Engineer: The target is the bacterial chemotaxis protein CheW: MSAAETVLDFRGWLARGEGAQVVVFRLGGELHGCDIRLVEEVVTKQRIHPLPDVPAHLLGMMLLRGEMVPVVDVSAALALPLTAEQPPVLVAGLGEARIGVAVDAVFEVLDIPAESLRPAPYTGGDRDAYVVAVARMPAGLVTLIDLAEILRERTTLETGEQP

The starting minibinder is: SMEVLRKVIRLLKELKEYVEKNAKELTKEEAEELLEVLDEVIKFLESYSPESVRANIRMLRSHGGNLEILFRIIN

A model of the two together, with the target as the first chain:
């Protein structure tokens, strides 16, 4: 099976009504969850080496086990700020490539029961494209997002005219 | 494109210079490893020629798809 045939479908997983497993993280004071299958590892206390004159969401590069990995800030796609000074990084796998996602804090893997799911609130803003659902958990509300879709849009300019 | 490639090379060289001059918070081992990787990637990218590129994607994948992601973000 080629890497192109292994596309994560978090919306489909949640829609099956069987629950899902997510990595829980904080961004902009809010708890979020993303498809556990996307996240290869979490790194903390990792230096992000900034690059000058790049789009604002590209925080820089980090060196991870001999490889340069780009690190992005996805908070603007969710209309939230990234506020941590030394953010932990979710290392996401996109086929054979890896991309880091800086967040305010990372917690643990959480089993999301199907009965905890509530429809995503409509906001009228850009985040509506990425928020899949909200989970009502004992620890509070967890906003479930399609992080893979955010990353694909941040790394692809393929549909028509290029800037 | 050649414009994006030149920009990526410039950015990596600027990072290399920063590490060489002012990265006081890196250990000697961290700095040496980062410089070795930067030198390898820069040298690879500088050998790149539009006429010799039969598969831009394959060149980027020889240093990991991570460079492809960087190119797409910067483009």
């Amino acid at each position: 099976m080629s890497a192109a045939e292994t596309v994560l479908d978090f919306r489909g997983w949640l829609a099956r009504g069987e629950g899902a497993q997510v990595v829980v993280f904080r961004l902009g004071g809010e708890l979020h969850g993303c498809d556990i299958r996307l996240v290869e590892e979490v790194v903390t206390k990792q230096r992000i080496h900034p690059l000058p004159d790049v789009p604002a969401h590209l925080l820089g590069m980090m060196l991870l086990r001999g490889e340069m990995v780009p690190v992005v800030d996805v908070s603007a796609a969710l209309a939230l700020p990234l506020t941590a000074e030394q953010p932990p990084v979710l290392v996401a796998g996109l086929g054979e490539a890896r991309i880091g996602v800086a967040v305010d804090a990372v917690f643990e893997v959480l089993d999301i029961p199907a009965e905890s799911l509530r429809p995503a609130p409509y906001t009228g803003g850009d985040r509506d494209a990425y928020v899949v659902a909200v989970a009502r958990m004992p620890a509070g509300l967890v906003t479930l997002i399609d992080l893979a879709e955010i990353l694909r849009e941040r790394t692809t300019l393929e549909t028509g005219e290029q800037p | 494109s050649m414009e994006v490639l030149r920009k990526v090379i410039r950015l990596l060289k600027e990072l290399k210079e920063y590490v060489e001059k002012n990265a006081k918070e890196l250990t000697k081992e961290e700095a040496e490893e980062l410089l070795e990787v930067l030198d390898e990637v820069i040298k690879f990218l500088e050998s790149y020629s539009p006429e010799s590129v039969r598969a831009n994607i394959r060149m980027l994948r020889s240093h990991g798809g991570n460079l492809e992601i960087l190119f797409r973000i910067i483009n």

Analyst: All structures and binding effects here are computed, and would need experiments to confirm them.

Engineer: How does E25T look for binding?

Analyst: Unremarkable, with predicted binding about the same, so the starting design stays the baseline. E25, in the binder's first helix, hydrogen-bonds through its backbone to the target's R47. Threonine keeps that bond, which probably explains why losing the charge matters little.

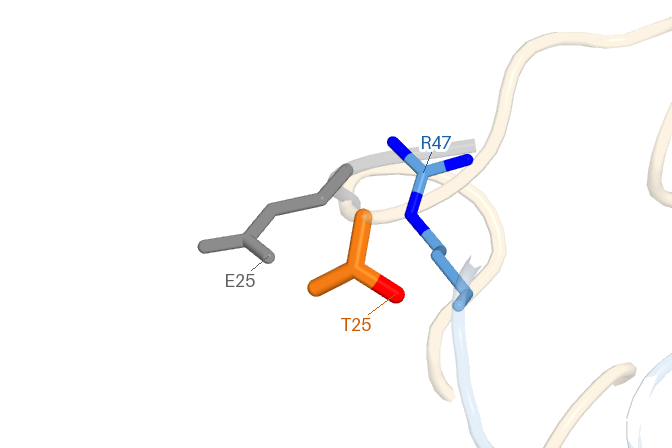
E25T beside the target's R47, with the old side chain gray, the new one orange and target residues blue. Throughout, dashed lines are the polar contacts of just the one model drawn; some don't hold up in repeat predictions, and the text doesn't count them.

Engineer: How does L15F compare with the baseline in affinity?

Analyst: It falls short in the predictions. L15, also in the first helix, rests against the target's H49 and L51. With phenylalanine, the binder has no reliable placement. The rigid ring may fit poorly where leucine sits, but there are no new contacts to confirm that.

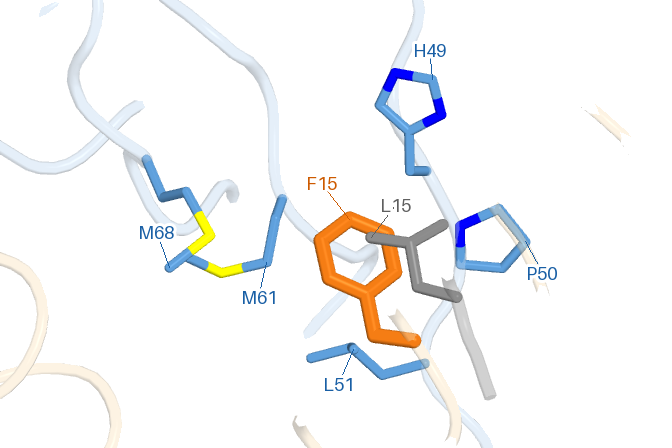
L15F with the target's H49, P50, L51, M61 and M68.

Engineer: If L11M were the only difference, would binding remain the same?

Analyst: Yes, it is predicted to stay about level, and the baseline stands. The binder's L11, a turn earlier, touches the target's P52. Methionine keeps that contact and reaches the target's V54, while the binder's E14 also meets P52. Either nonpolar side chain seems to suit this loop, and the extra contacts bring no clear gain.

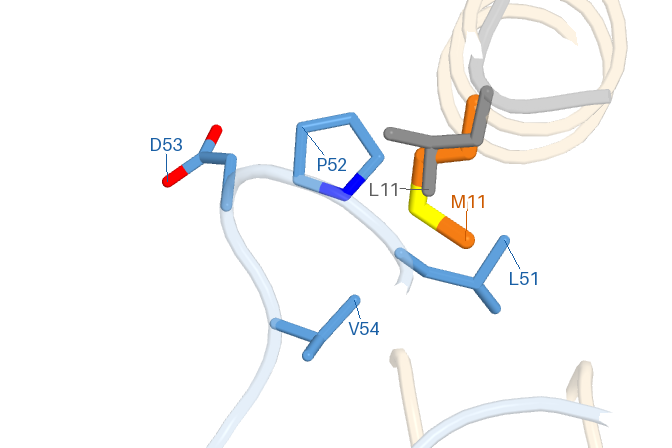
L11M near the target's L51, P52, D53 and V54.

Engineer: Is the effect of I73T on affinity positive, negative or null?

Analyst: Strongly negative, as modelled. I73, near the end of the binder's third helix, nestles against the target's L58 and T155. The threonine design has no dependable pose. Threonine is branched like isoleucine but smaller and polar, so this spot probably needs more hydrophobic bulk.

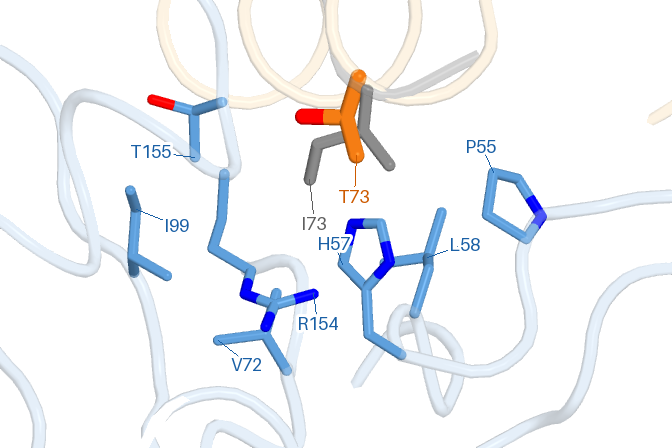
I73T among target residues including P55, L58, I99 and T155.

Engineer: Does I69Q leave binding intact?

Analyst: No, it severely impairs predicted binding. I69, in the same helix, covers the target's P70, A97 and I99, a nonpolar patch on its strands. With glutamine, no convincing complex emerges. Burying an amide there would likely cost its hydrogen bonds to water without replacing them.

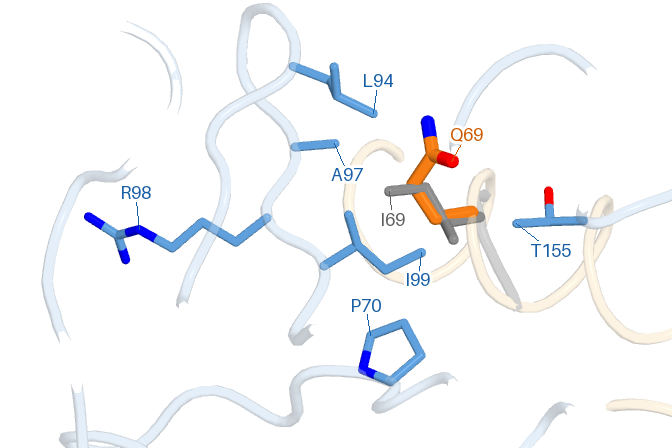
I69Q with target residues including P70, A97, R98 and I99.

Engineer: In which direction does L34I shift affinity?

Analyst: Upward; predicted affinity rises, and this design becomes the baseline. L34, in the binder's second helix, contacts the target's H49, L63 and M68. Isoleucine keeps L63 and M68 but trades H49 for G66.

Elsewhere, the binder's Y18 gains a hydrogen bond to the target's R47, and its L11 and E14 meet the target's L51 and P52, respectively. The binder loses E25's backbone bond and L26's contact with R47, along with E33's contact with L63. Branching nearer the backbone may seat the helices better while keeping the site hydrophobic.

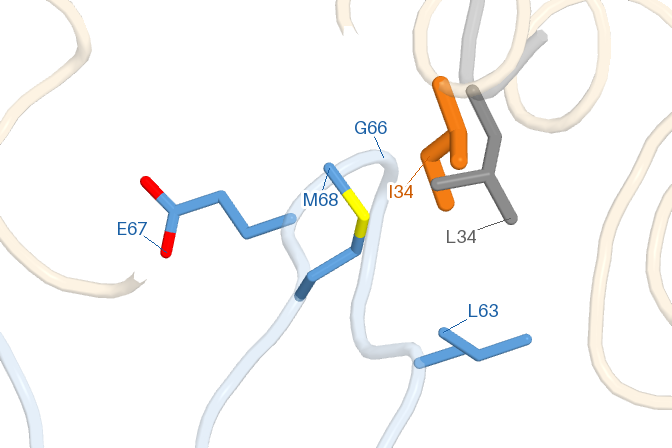
L34I by the target's L63, G66, E67 and M68, with the old binder laid onto the new pose.

Engineer: How does L11K look on this baseline?

Analyst: Very poor; predicted binding deteriorates sharply. The binder's L11 lies against the target's L51 and P52. Lysine gives up both and hydrogen-bonds to the backbone of the target's D53, while the binder's K7 loses its own bond there. The binder's Y18 and E25 also leave the target's L63. Since methionine is tolerated, nonpolar character probably matters more here than exact shape.

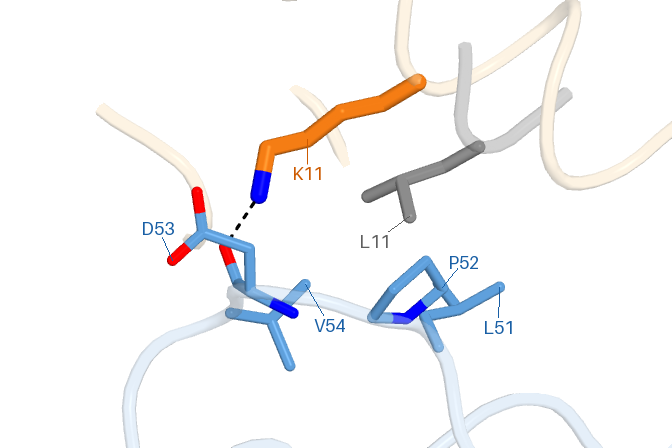
L11K near the target's L51, P52, D53 and V54.

Engineer: How does K7N measure up against the baseline?

Analyst: It trails in predicted affinity. K7, early in the binder's first helix, forms a salt bridge with the target's D53 and hydrogen-bonds to its backbone. Asparagine makes no lasting contact, presumably because it is too short and lacks the positive charge. A backbone hydrogen bond between the binder's G64 and the target's A97 also disappears.

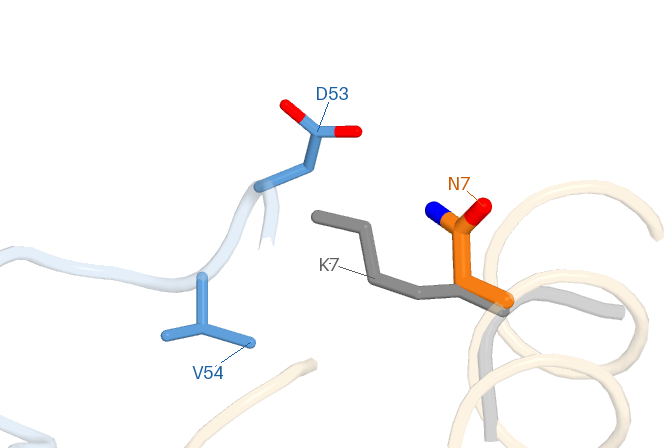
K7N beside the target's D53 and V54.

Engineer: With L38Y as the only change, would binding hold steady?

Analyst: No, it is expected to drop steeply. L38, in the binder's second helix, touches the target's M68, and so does tyrosine. But the surroundings rearrange: the binder's Y18 and V19 meet M68, and its E14 bonds to the target's H49. Meanwhile the binder's L15, Y18 and E25 lose their links to the target's H49, R47 and L63, respectively. The larger ring may crowd the first helix out of its favored position.

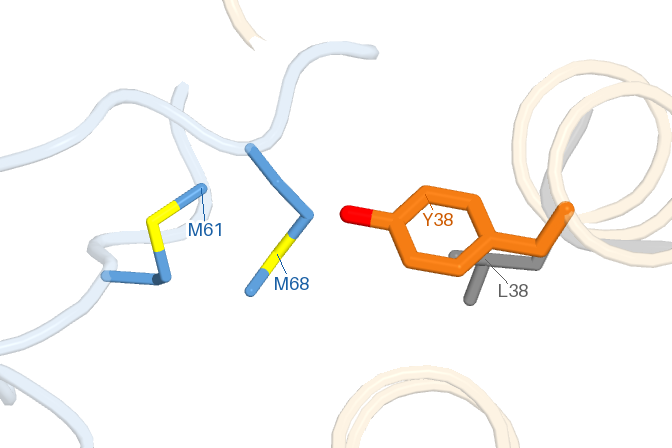
L38Y with the target's M61 and M68.

Engineer: What effect does Y18Q have on affinity?

Analyst: A large negative one in the predictions. Y18, in the binder's first helix, hydrogen-bonds to the target's R47 and lies against R47, H49 and L63. Glutamine only grazes the target's P50. The binder's E25 and L26 also lose L63, and its E30 loses the target's R65. Glutamine can form hydrogen bonds, but apparently cannot replace a broad ring with a polar tip.

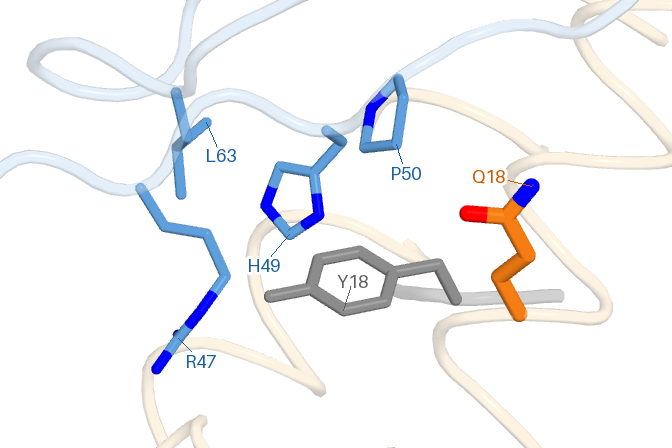
Y18Q with the target's R47, H49, P50 and L63.

Engineer: Does binding survive I34A unharmed?

Analyst: No, modelled binding weakens. The binder's I34 spans the target's L63, G66 and M68, whereas alanine reaches only G66. The binder's L11 and E14 also lose the target's P52, and its Y18 loses the bond to the target's R47. A methyl group seems too small for a site that accepts leucine and prefers isoleucine.

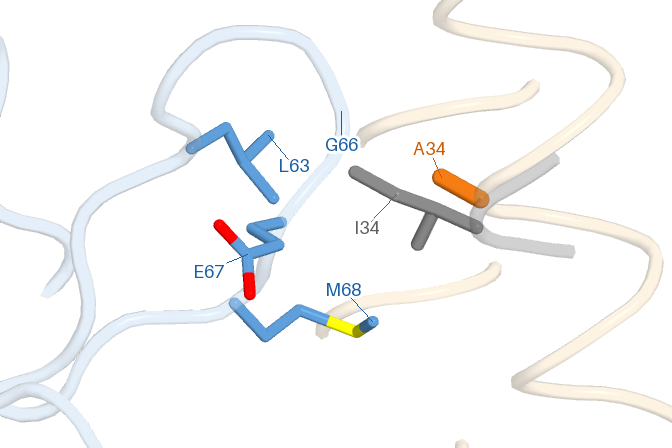
I34A by the target's L63, G66, E67 and M68.

Engineer: Which way does N66D move affinity?

Analyst: Downward, and by a wide predicted margin. N66, in the binder's third helix, hydrogen-bonds to the backbone of the target's M68 and R98. With aspartate, the binder finds no trustworthy pose. Although similar in size, aspartate lacks the amide's hydrogen-bond donor, and its charge may be unwelcome near the target's E67.

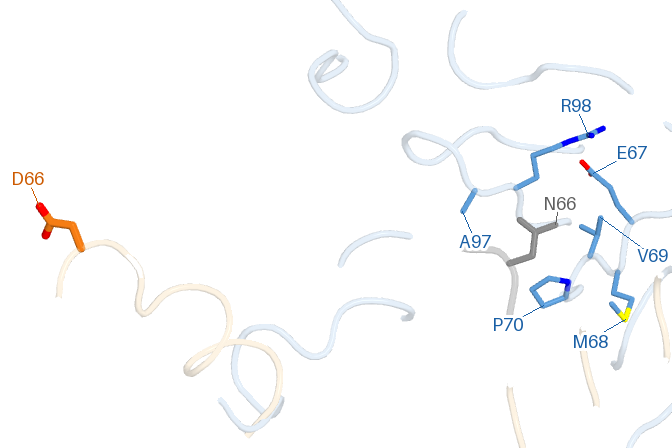
N66D, laid onto the earlier pose, with target residues including E67, M68 and R98.

Engineer: What is the outlook for E25G?

Analyst: Poor; predicted binding falls a long way. In this baseline, the binder's E25 leans on the target's R47 and L63. Glycine leaves the binder's placement uncertain. Threonine is tolerated in the starting design, so charge is probably not the key. Glycine may instead remove useful side-chain surface or loosen the end of the helix.

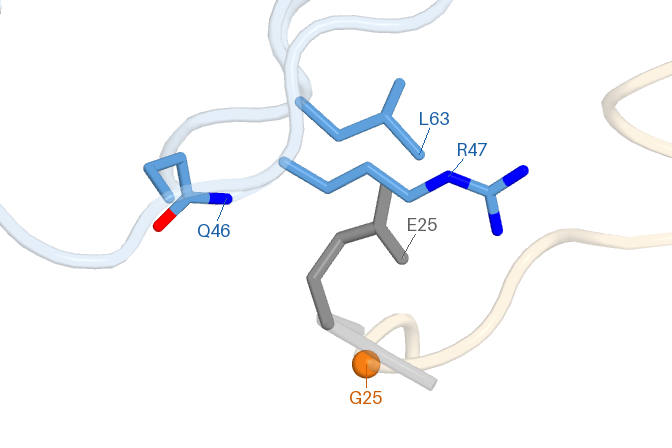
E25G near the target's Q46, R47 and L63.

Engineer: How does N66F compare with the baseline?

Analyst: It falls short in computed affinity. The binder's N66 bonds to the target's backbone at M68 and R98 give way to ring contacts with M61, M68 and P70, and the pose shifts. The binder's K7 loses its bond to the target's D53, and its E14 comes near that like charge. Its Y18 moves from the target's R47 to P50, while E25 regains a backbone bond to R47. Taken with aspartate, this suggests that the site favors a neutral amide, and that hydrophobic contact does not make up for it.

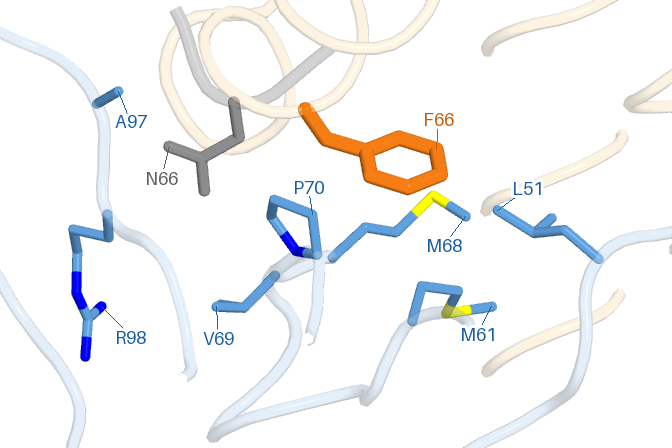
N66F with target residues including M61, M68, P70 and R98.

Engineer: If L67E were the sole difference, would binding be unchanged?

Analyst: No, a large decrease is predicted. L67, in the binder's third helix, sits against the target's M68. The glutamate design yields no well-defined complex. A carboxylate is a poor partner for methionine, and may also disturb the packing of the binder's own helices.

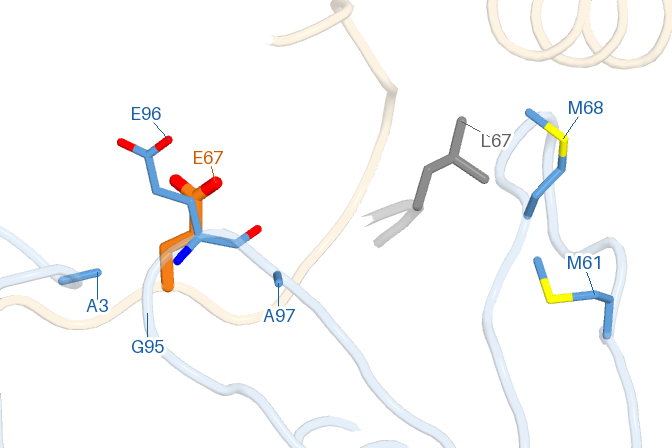
L67E, laid onto the earlier pose, with target residues including M61, M68, E96 and A97.

Engineer: Does I57G have a positive, negative or null effect?

Analyst: Strongly positive in the predictions, making this design the baseline. I57, in the binder's third helix, only brushes the target's E161, and glycine has no persistent target contact. The pose shifts: the binder's Y18 now lies against the target's P52 and hydrogen-bonds to the backbone of P52 and D53. The binder's K7 loses its bond to D53, and its L11 leaves the target's L51 and P52.

The contacts at position 57 do not explain the gain. Removing the side chain may let the helices settle differently, but that is an inference.

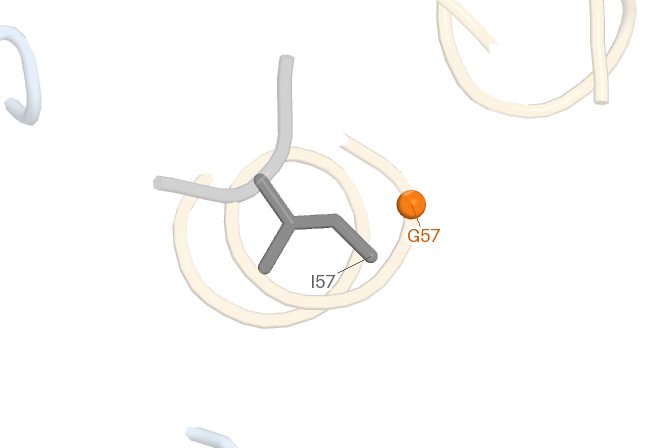
I57G with the old binder laid onto the new pose and no target residue near enough to draw.

Engineer: Does L15M leave binding intact?

Analyst: No, predicted binding suffers heavily. The binder's L15 now touches the target's L51. Methionine adds the target's H49 and M61, but the pose shifts and the binder's Y18 loses its contact with the target's P52 and its bonds to P52 and D53. The binder's L11 and E14 meet P52 instead, and its L26 meets the target's R47. Those additions apparently cannot repay the loss at Y18. With phenylalanine also faring worse earlier, leucine's shape seems to matter.

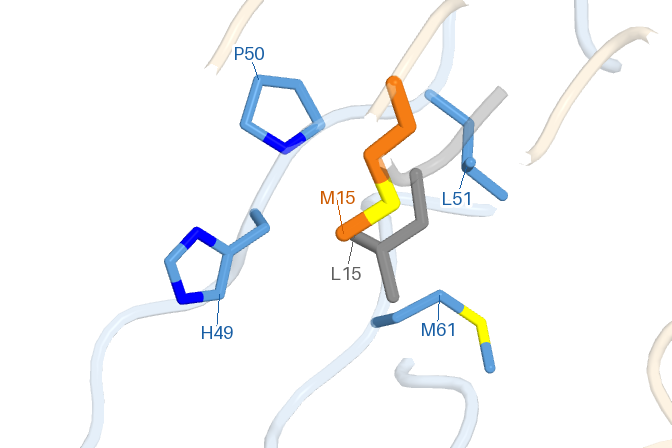
L15M by the target's H49, P50, L51 and M61, with the old binder laid onto the new pose.

Engineer: Which design is best overall?

Analyst: The one carrying L34I and I57G, which has a confidently modelled interface and is predicted to bind far better than the start: SMEVLRKVIRLLKELKEYVEKNAKELTKEEAEEILEVLDEVIKFLESYSPESVRANGRMLRSHGGNLEILFRIIN

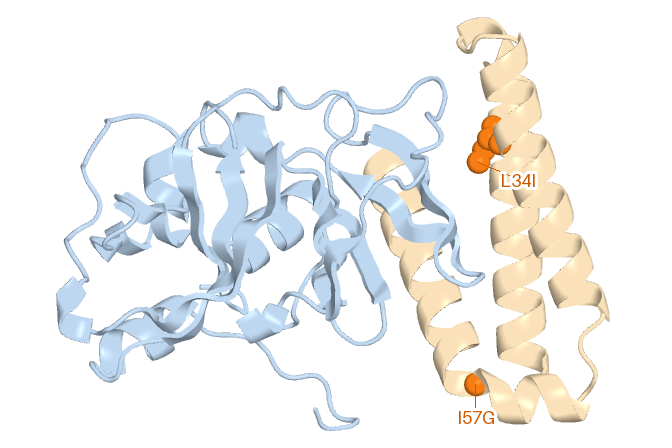
The whole final complex, with the target pale blue, the binder pale orange and the side chains that differ from the start as orange spheres.

Engineer: What does this target want from a binder?

Analyst: The predictions favor hydrophobic coverage secured by hydrogen bonds to the target's backbone. Along the target's H49 to D53 loop, that means leucine at binder position 15, tyrosine at 18 and isoleucine at 34, which meets H49 in the final pose. In the third helix, they favor asparagine at 66 for the backbone of the target's M68 and R98, and aliphatic side chains at 67, 69 and 73. The binder's L70 and I74 extend the coverage, and its E33 and R61 form salt bridges with the target's R47 and E96, though none of those four is varied here.

Glycine is favored at binder position 57, seemingly through the overall pose. Lysine at 7 and a nonpolar residue at 11 help in the earlier pose but lie outside the final interface. The predictions argue against polar or charged replacements at the hydrophobic sites, rings at 15 or 38, methionine at 15, alanine at 34, glycine at 25, and giving up Y18 or N66. Extra contacts can come with weaker predicted binding when they displace these anchors.